# Side-chain changes in a nanobody against a YbaB/EbfC family protein

The target was a YbaB/EbfC family DNA-binding protein from *Nocardia camponoti*.

Target sequence: MSAGEWRPDASEEARIEQVNAQMDAIRGSAFAADGSLSIETDLTGRITSLWIAEWAMDQHGPGALARLLRERHSAALRDARQTAENTFEGVRGV

Starting nanobody, numbered sequentially along the chain: QVQLQESGGGLVQPGGSLRLSCAASGTGSNLNNMGWYRQAPGKERELVASIGTGGRTYYAESVEGRFTISRDNVKNTLYLQMNSLKPEDTAMYYCRDFTYNSWGQGTQVTVSS

A model of the two together, with the target as the first chain:
Amino acid sequence: MSAGEWRPDASEEARIEQVNAQMDAIRGSAFAADGSLSIETDLTGRITSLWIAEWAMDQHGPGALARLLRERHSAALRDARQTAENTFEGVRGV
Amino acid sequence: QVQLQESGGGLVQPGGSLRLSCAASGTGSNLNNMGWYRQAPGKERELVASIGTGGRTYYAESVEGRFTISRDNVKNTLYLQMNSLKPEDTAMYYCRDFTYNSWGQGTQVTVSS
Repeated sequence: MSAGEWRPDASEEARIEQVNAQMDAIRGSAFAADGSLSIETDLTGRITSLWIAEWAMDQHGPGALARLLRERHSAALRDARQTAENTFEGVRGV
Repeated sequence: QVQLQESGGGLVQPGGSLRLSCAASGTGSNLNNMGWYRQAPGKERELVASIGTGGRTYYAESVEGRFTISRDNVKNTLYLQMNSLKPEDTAMYYCRDFTYNSWGQGTQVTVSS
């Protein structure tokens, strides 16, 4: 048995695949400061979770709630991208 | 209708720790969407931490890494673990249930020095 498969090229390939898997699992989230909704996205901006309080419609009305949701979706995507940047930085030192 | 009662505040030295509790009662609350706010004298009330249905948490940048929100659905209690406390953390801390838009009456945290 060879001395345990530690090789720079194999190590690099494994790290790249790990980073790709980590990126695929990354989620970003945002919460409205008034508590009326929360939203989660992946790195592509797909909504992976959405919660809207029952009182949110009465508080905001449909137009304002839609604008808040759009803004919070953008914030969640920014959070996902920041998480990806932090994760990539953690891997760069190899 | 959910009634919220905070406890666990007090006087603590800088660098110290406190755990706040928020006991919920009424209508079968399951603490799905909860938050902690704080208000220092003369300041606006600000969101400190929140926890959602899936257990996802959100923290104000000023407390990230030092505070941890959690819940115990058996005791129907929300917690805020506060570590590495600083004088600027001095405030009245409030628990909020976002589902019912309910607030507690608050518990005072004072970090002296």

The structures and shifts in binding described here were all predicted, and none was measured.

1. The N101M mutant, changed in CDR3, scored below the starting design. Neither the polar asparagine nor the hydrophobic methionine gave a reliable placement on the target, so no contact could explain the difference.

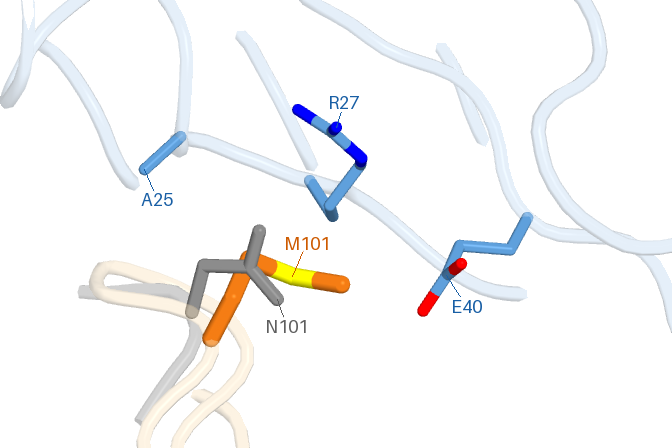
N101M with target A25, R27 and E40, showing the old side chain in gray, the new one in orange and target residues in blue. Here and below, any dashes link polar atoms that lie close in one sampled model; the text goes by what most predictions agree on, which may be fewer bonds.

2. F98W, also in CDR3, came out behind the starting design in the prediction. With the larger aromatic ring, the nanobody's position remained uncertain, as did the cause of the decline.

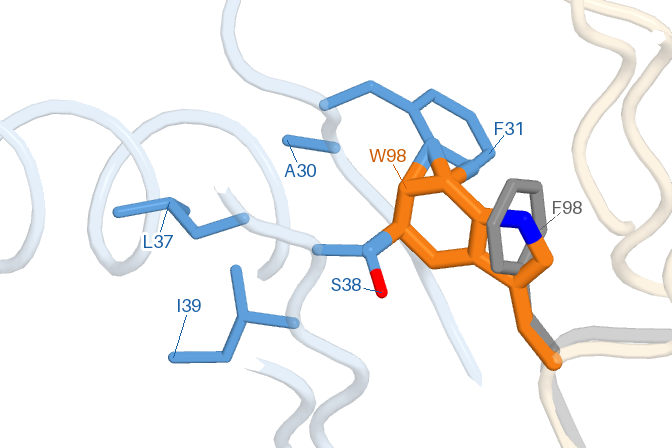
F98W with target F31, L37 and S38.

3. For F98Y, the predicted effect was positive, and this mutant became the best design so far. The nanobody now took a defined position, with Y98 against target G35 and W51 and a backbone hydrogen bond to target W55. Tyrosine differs from phenylalanine only by a hydroxyl, which had no evident hydrogen-bond partner, so the source of its advantage was unclear.

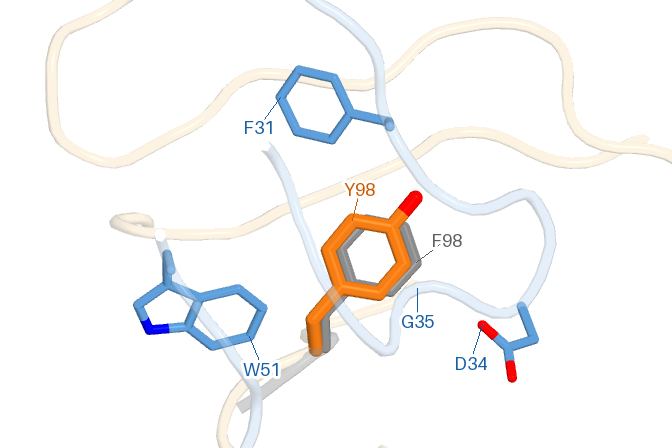
F98Y with target F31, D34, G35 and W51.

4. With Y58R in CDR2, the modelled interface deteriorated sharply from that of the F98Y design. Binder Y58 had rested on F31, in a target strand, and arginine left no dependable pose. A flexible, charged side chain was probably a poor substitute for contact between aromatic rings.

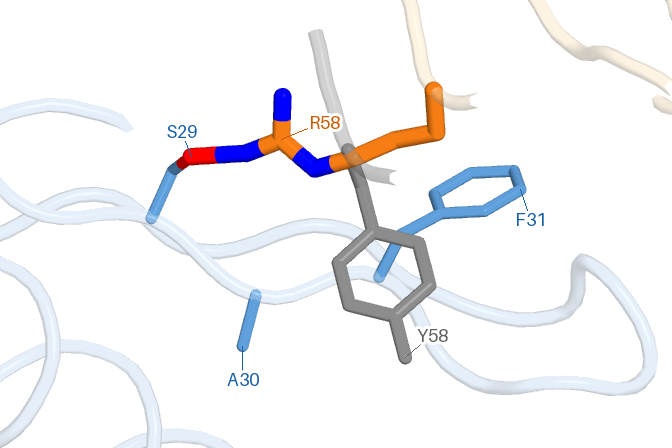
Y58R with target S29, A30 and F31.

5. The CDR1 mutant N33A scored below the best design so far. Binder N33 had lain against the strand residue W51 of the target. Alanine may have been too short to preserve that contact, and the docking became uncertain.

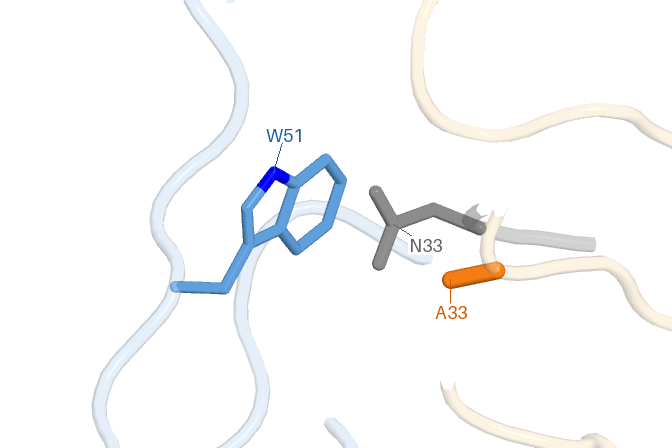
N33A with target W51.

6. N33M made the modelled interaction weaker. Methionine offered more hydrophobic surface for target W51, yet this mutant could not be placed reliably either. Together with alanine, it suggested that asparagine's particular shape or polarity mattered more than hydrophobicity.

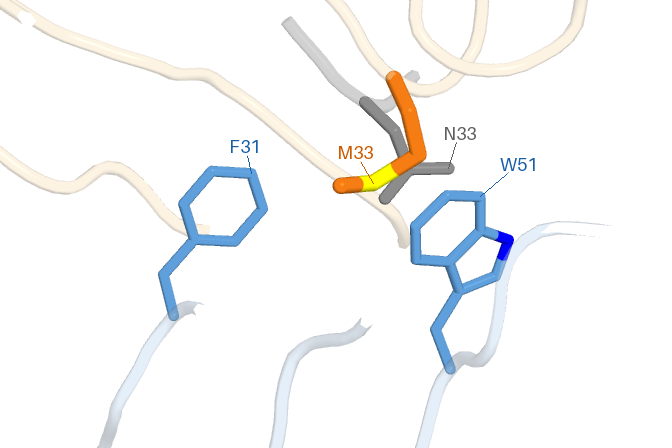
N33M with target F31 and W51.

7. Y98R came out far behind in the prediction. The defined pose, with the tyrosine against target G35 and W51 and a backbone bond to target W55, disappeared. Glycine and tryptophan present flat, uncharged surfaces, which probably suited a ring better than a long cationic chain.

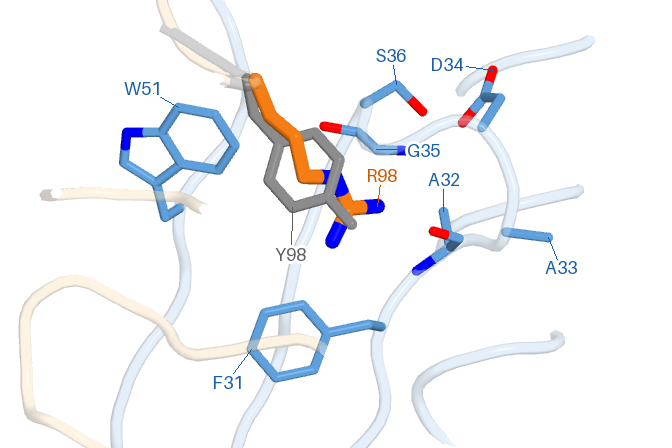
Y98R overlaid on the earlier pose, with target F31 to S36 and W51.

8. The predicted effect of S50D, in CDR2, was strongly negative. The small serine had sat against target F31, whereas aspartate gave no trustworthy arrangement. Burying a carboxylate beside a phenyl ring, with nothing to replace its water, was a likely cost.

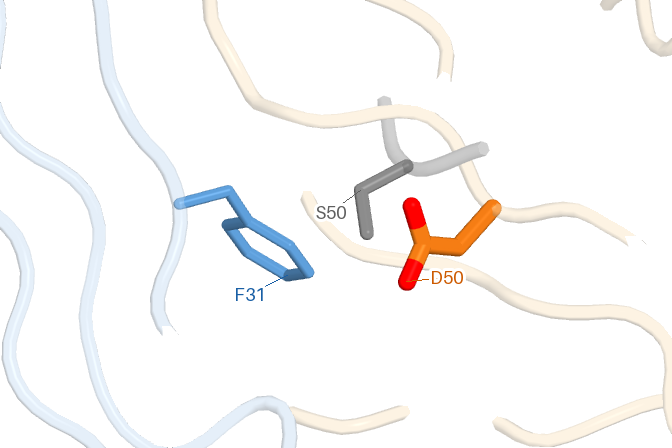
S50D with target F31.

9. I51V+G52F+R56L+Y98F scored about level with the best design so far and was not kept. In CDR2, V51 lost isoleucine's faint contact with target F31, while F52 reached target F31, S38 and W51, where glycine had only grazed F31. L56 still lay against target E40 but could not form arginine's salt bridge, and binder S50 left target F31. In CDR3, F98 retained the tyrosine's contacts, so these did not require the hydroxyl here. Gains and losses may have cancelled, but their separate effects were unknown.

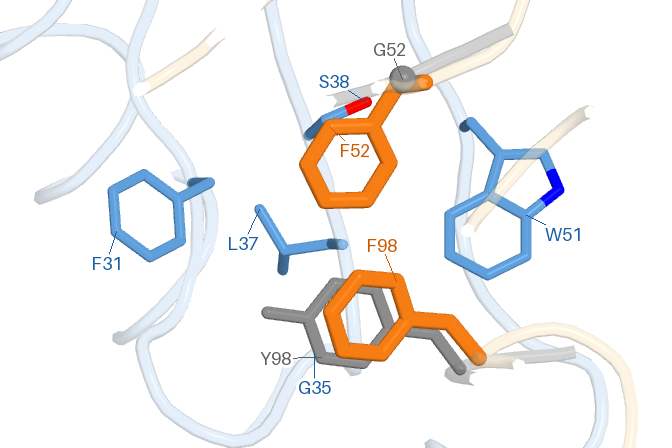
Y98F and G52F with target F31, G35, S38 and W51.

10. With R56K, the modelled interaction got stronger, and the change was carried forward alongside F98Y. Arginine had formed a salt bridge with target E40, whereas lysine paired with target D79 and lay along target S29 and F31. Elsewhere, binder S50 replaced Y37 in hydrogen bonding to the backbone of target A33, binder Y58 moved from target F31 to A33, and binder Y98 gained target D34, while binder N33 left target W51. The benefit may have come from this wider rearrangement as much as from the new charge pair.

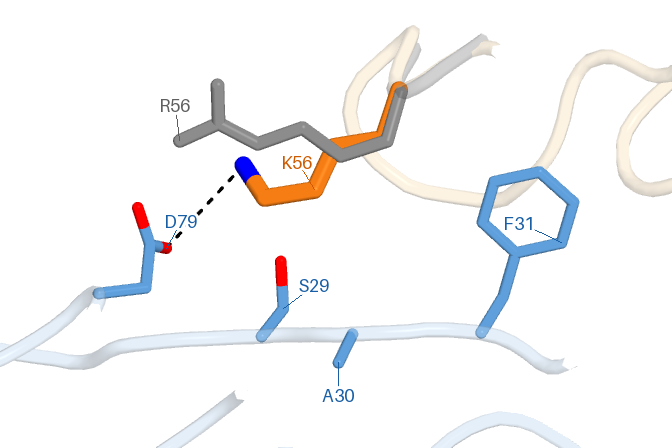
R56K, with the old binder overlaid on the new pose, beside target S29, F31 and D79.

11. The Y98S mutant scored far below the new best design so far. Tyrosine had covered target D34, G35 and W55, and serine left the complex without a settled geometry. A hydroxyl on a short side chain apparently could not stand in for the ring.

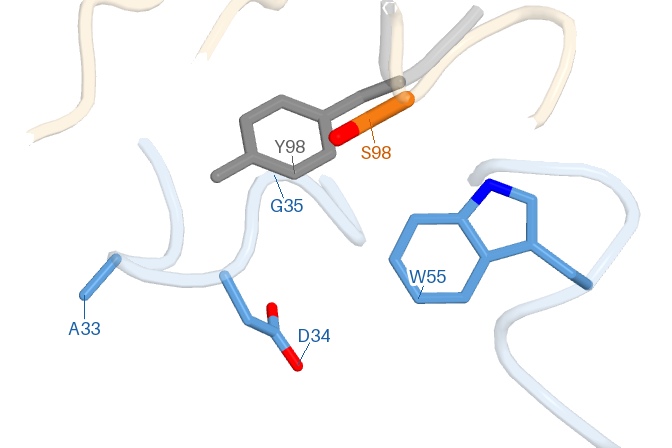
Y98S overlaid on the earlier pose, with target D34, G35 and W55.

12. K56Y made the modelled interaction much weaker. It removed the charge that had paired with target D79, and no convincing pose remained. Since uncharged leucine had been tolerated here among other changes, the bulk and rigidity of tyrosine may also have been responsible.

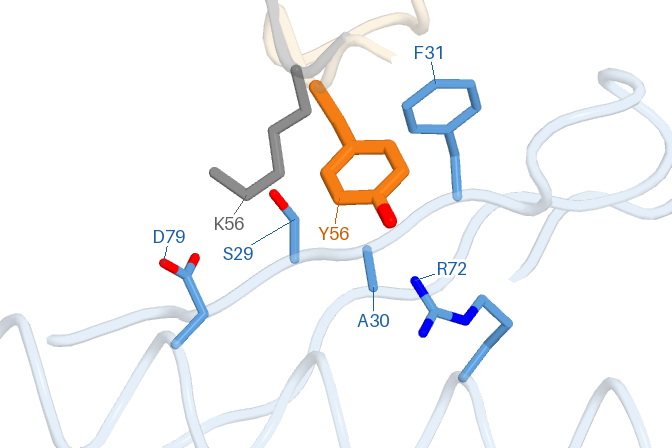
K56Y overlaid on the earlier pose, with target S29, F31, R72 and D79.

13. For R96K, in CDR3, the predicted effect was neutral, and arginine was retained. Its contact with target W55 gave way to a hydrogen bond from lysine to the backbone of target D34. Binder N33, Y37 and Y58 recovered their earlier contacts, but binder S50 lost its hydrogen bond and K56 left target F31 and D79. The exchange appeared roughly even.

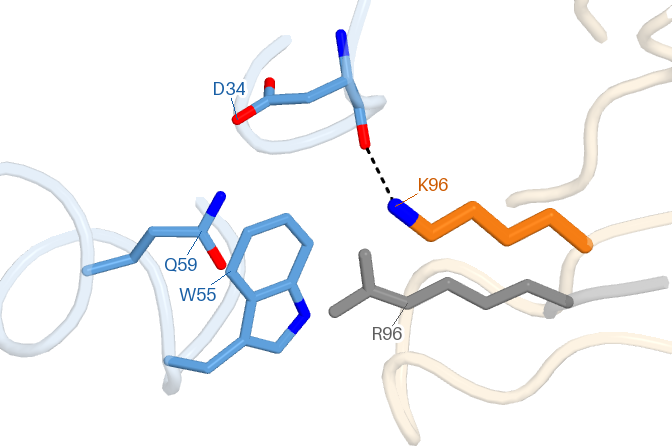
R96K with target D34, W55 and Q59.

14. M34A+G52Y+G55D+T57F came out ahead in the prediction, and all four changes were kept. Where glycine had only brushed target F31, Y52 spread across target F31, G35, L37, S38 and W51. Binder positions 34 (CDR1) and 55 (CDR2) made no consistent contact before or after, and position 57 (CDR2) still only skimmed target F31. The nanobody shifted, bringing its N33 and T53 onto target W51 and its K56 onto target E40, while its L47 and S50 lost their contacts. Y52 was a plausible contributor, although this mutant did not isolate it.

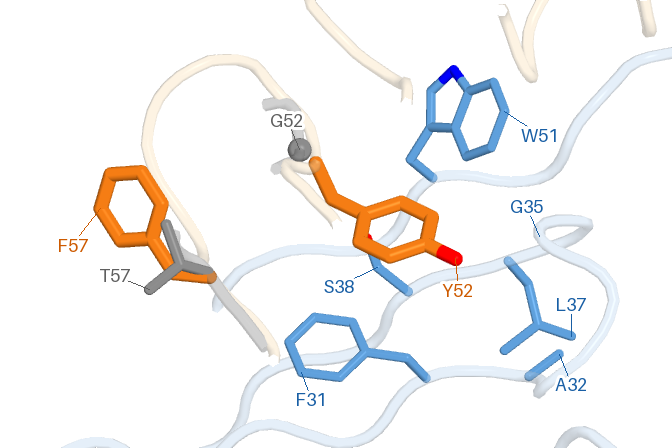
G52Y and T57F, with the old binder overlaid on the new pose, beside target F31, G35, L37, S38 and W51.

15. With Y52Q, the modelled interface deteriorated greatly against this new best design so far. Glutamine reached target F31 and S38 but not G35, L37 or W51. Binder S50 returned to target F31 as binder K56 left it. The narrower amide seemed unable to fill the space that the ring had occupied.

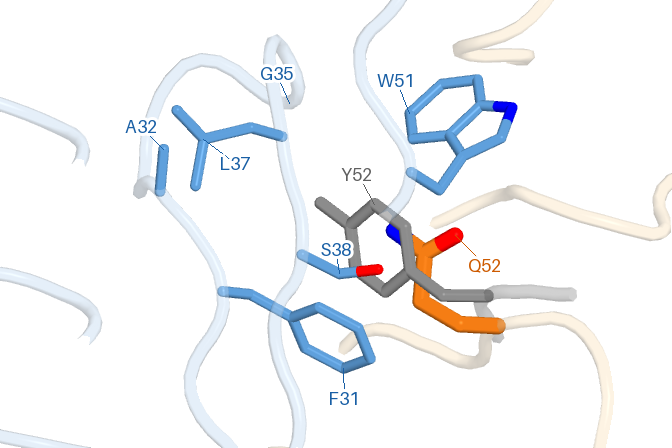
Y52Q with target F31, G35, L37, S38 and W51.

16. N33D scored far below the best design so far. Aspartate stayed against target W51 and even hydrogen bonded to it, while binder K56 lost target F31. Because aspartate and asparagine are nearly the same shape, the result pointed to a penalty for negative charge that the new bond did not repay.

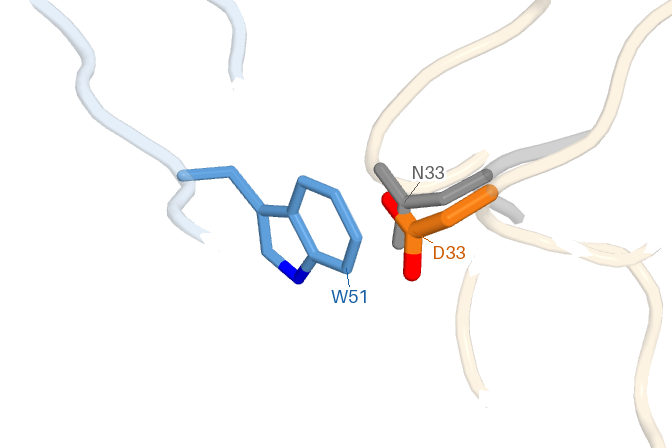
N33D with target W51.

17. Y52D had a large negative predicted effect. Aspartate kept target F31 and hydrogen bonded to target S38, but gave up the ring's other contacts. Binder T53 also left target W51, although binder S50 regained target F31. As with glutamine, a smaller polar group apparently could not replace broad aromatic packing.

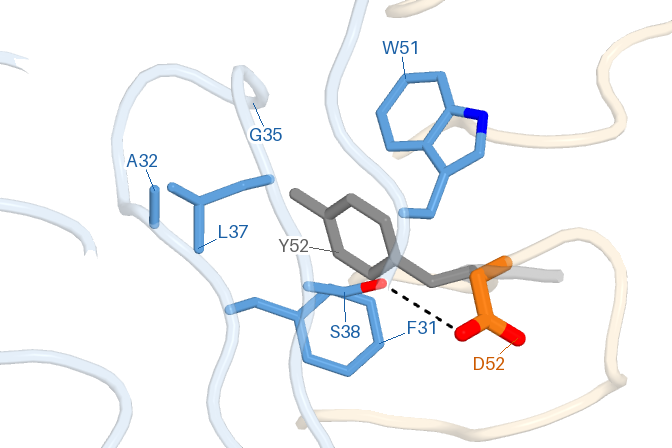
Y52D with target F31, G35, L37, S38 and W51.

18. The R96E mutant fell far behind in the prediction. In the shifted pose, arginine had hydrogen bonded to the backbone of target D34. Glutamate scarcely reached that residue, and binder K56 lost target F31. Charge reversal removed a hydrogen-bond donor and probably introduced repulsion from the target aspartate.

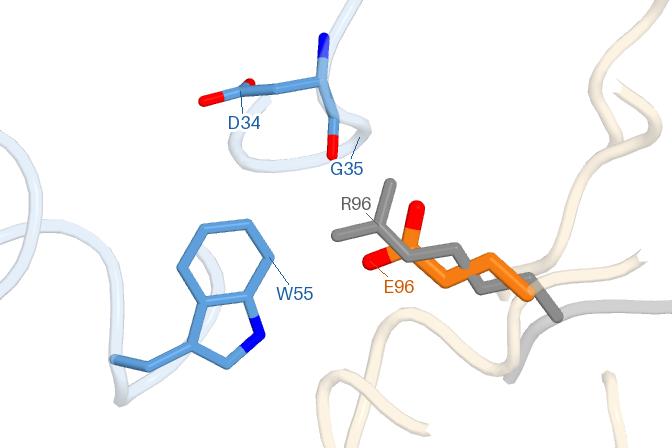
R96E with target D34, G35 and W55.

19. R96K, now made alongside the changes of mutant 14, improved the modelled interface and was kept. Lysine preserved the bond to the backbone of target D34. Binder L47 regained target A33 and binder Y52 added a hydrogen bond to the backbone of target A32, while binder K56 left target F31. The slimmer cation may have let the surfaces settle together. This change had been neutral in mutant 13, so its value depended on the surrounding sequence.

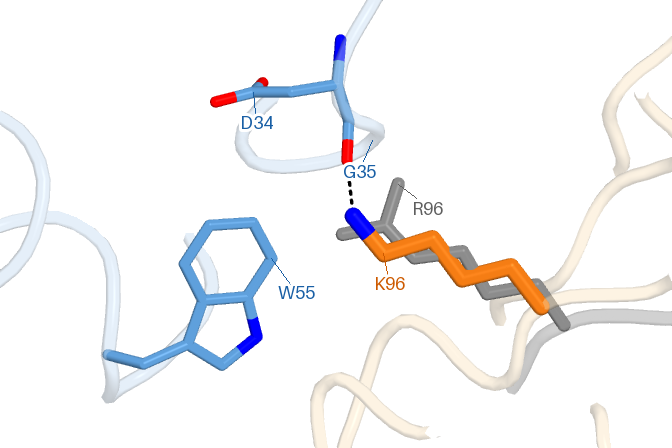
R96K with target D34, G35 and W55.

The best design overall was mutant 19, carrying M34A+G52Y+G55D+R56K+T57F+R96K+F98Y. It scored far above the starting nanobody, although its interface was predicted with only moderate confidence.

Final sequence: QVQLQESGGGLVQPGGSLRLSCAASGTGSNLNNAGWYRQAPGKERELVASIYTGDKFYYAESVEGRFTISRDNVKNTLYLQMNSLKPEDTAMYYCKDYTYNSWGQGTQVTVSS

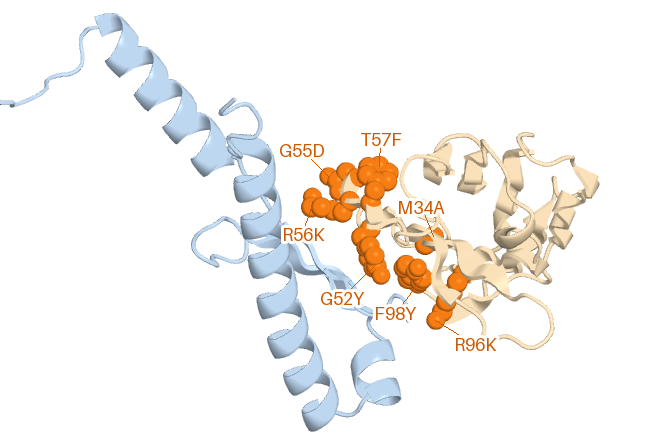
The final complex, with the target in pale blue, the binder in pale orange and side chains that differ from the start as orange spheres.

Against this target, the predictions favored aromatic coverage of strand residues F31 and W51 and the loop around G35. Binder Y52 and Y98 supplied much of it, with Y58 on target F31 and the neutral N33 and T53 on target W51. Binder position 96 did best with a positive hydrogen-bond donor near target D34, finally lysine. Lysine was also preferred at binder position 56, though its partner varied and it ended against target E40 without a salt bridge. The nanobody's framework residues Y37 and L47 met target A33, and its N101 lay against the target's helical W55.

The predictions disfavored replacing the rings at binder positions 52, 58 and 98 with charged or smaller polar side chains, and placing acidic residues at 33, 50, 52 or 96, even where a new hydrogen bond formed. They also argued against tyrosine at 56, alanine or methionine at 33 and, in the starting sequence, tryptophan at 98 or methionine at 101.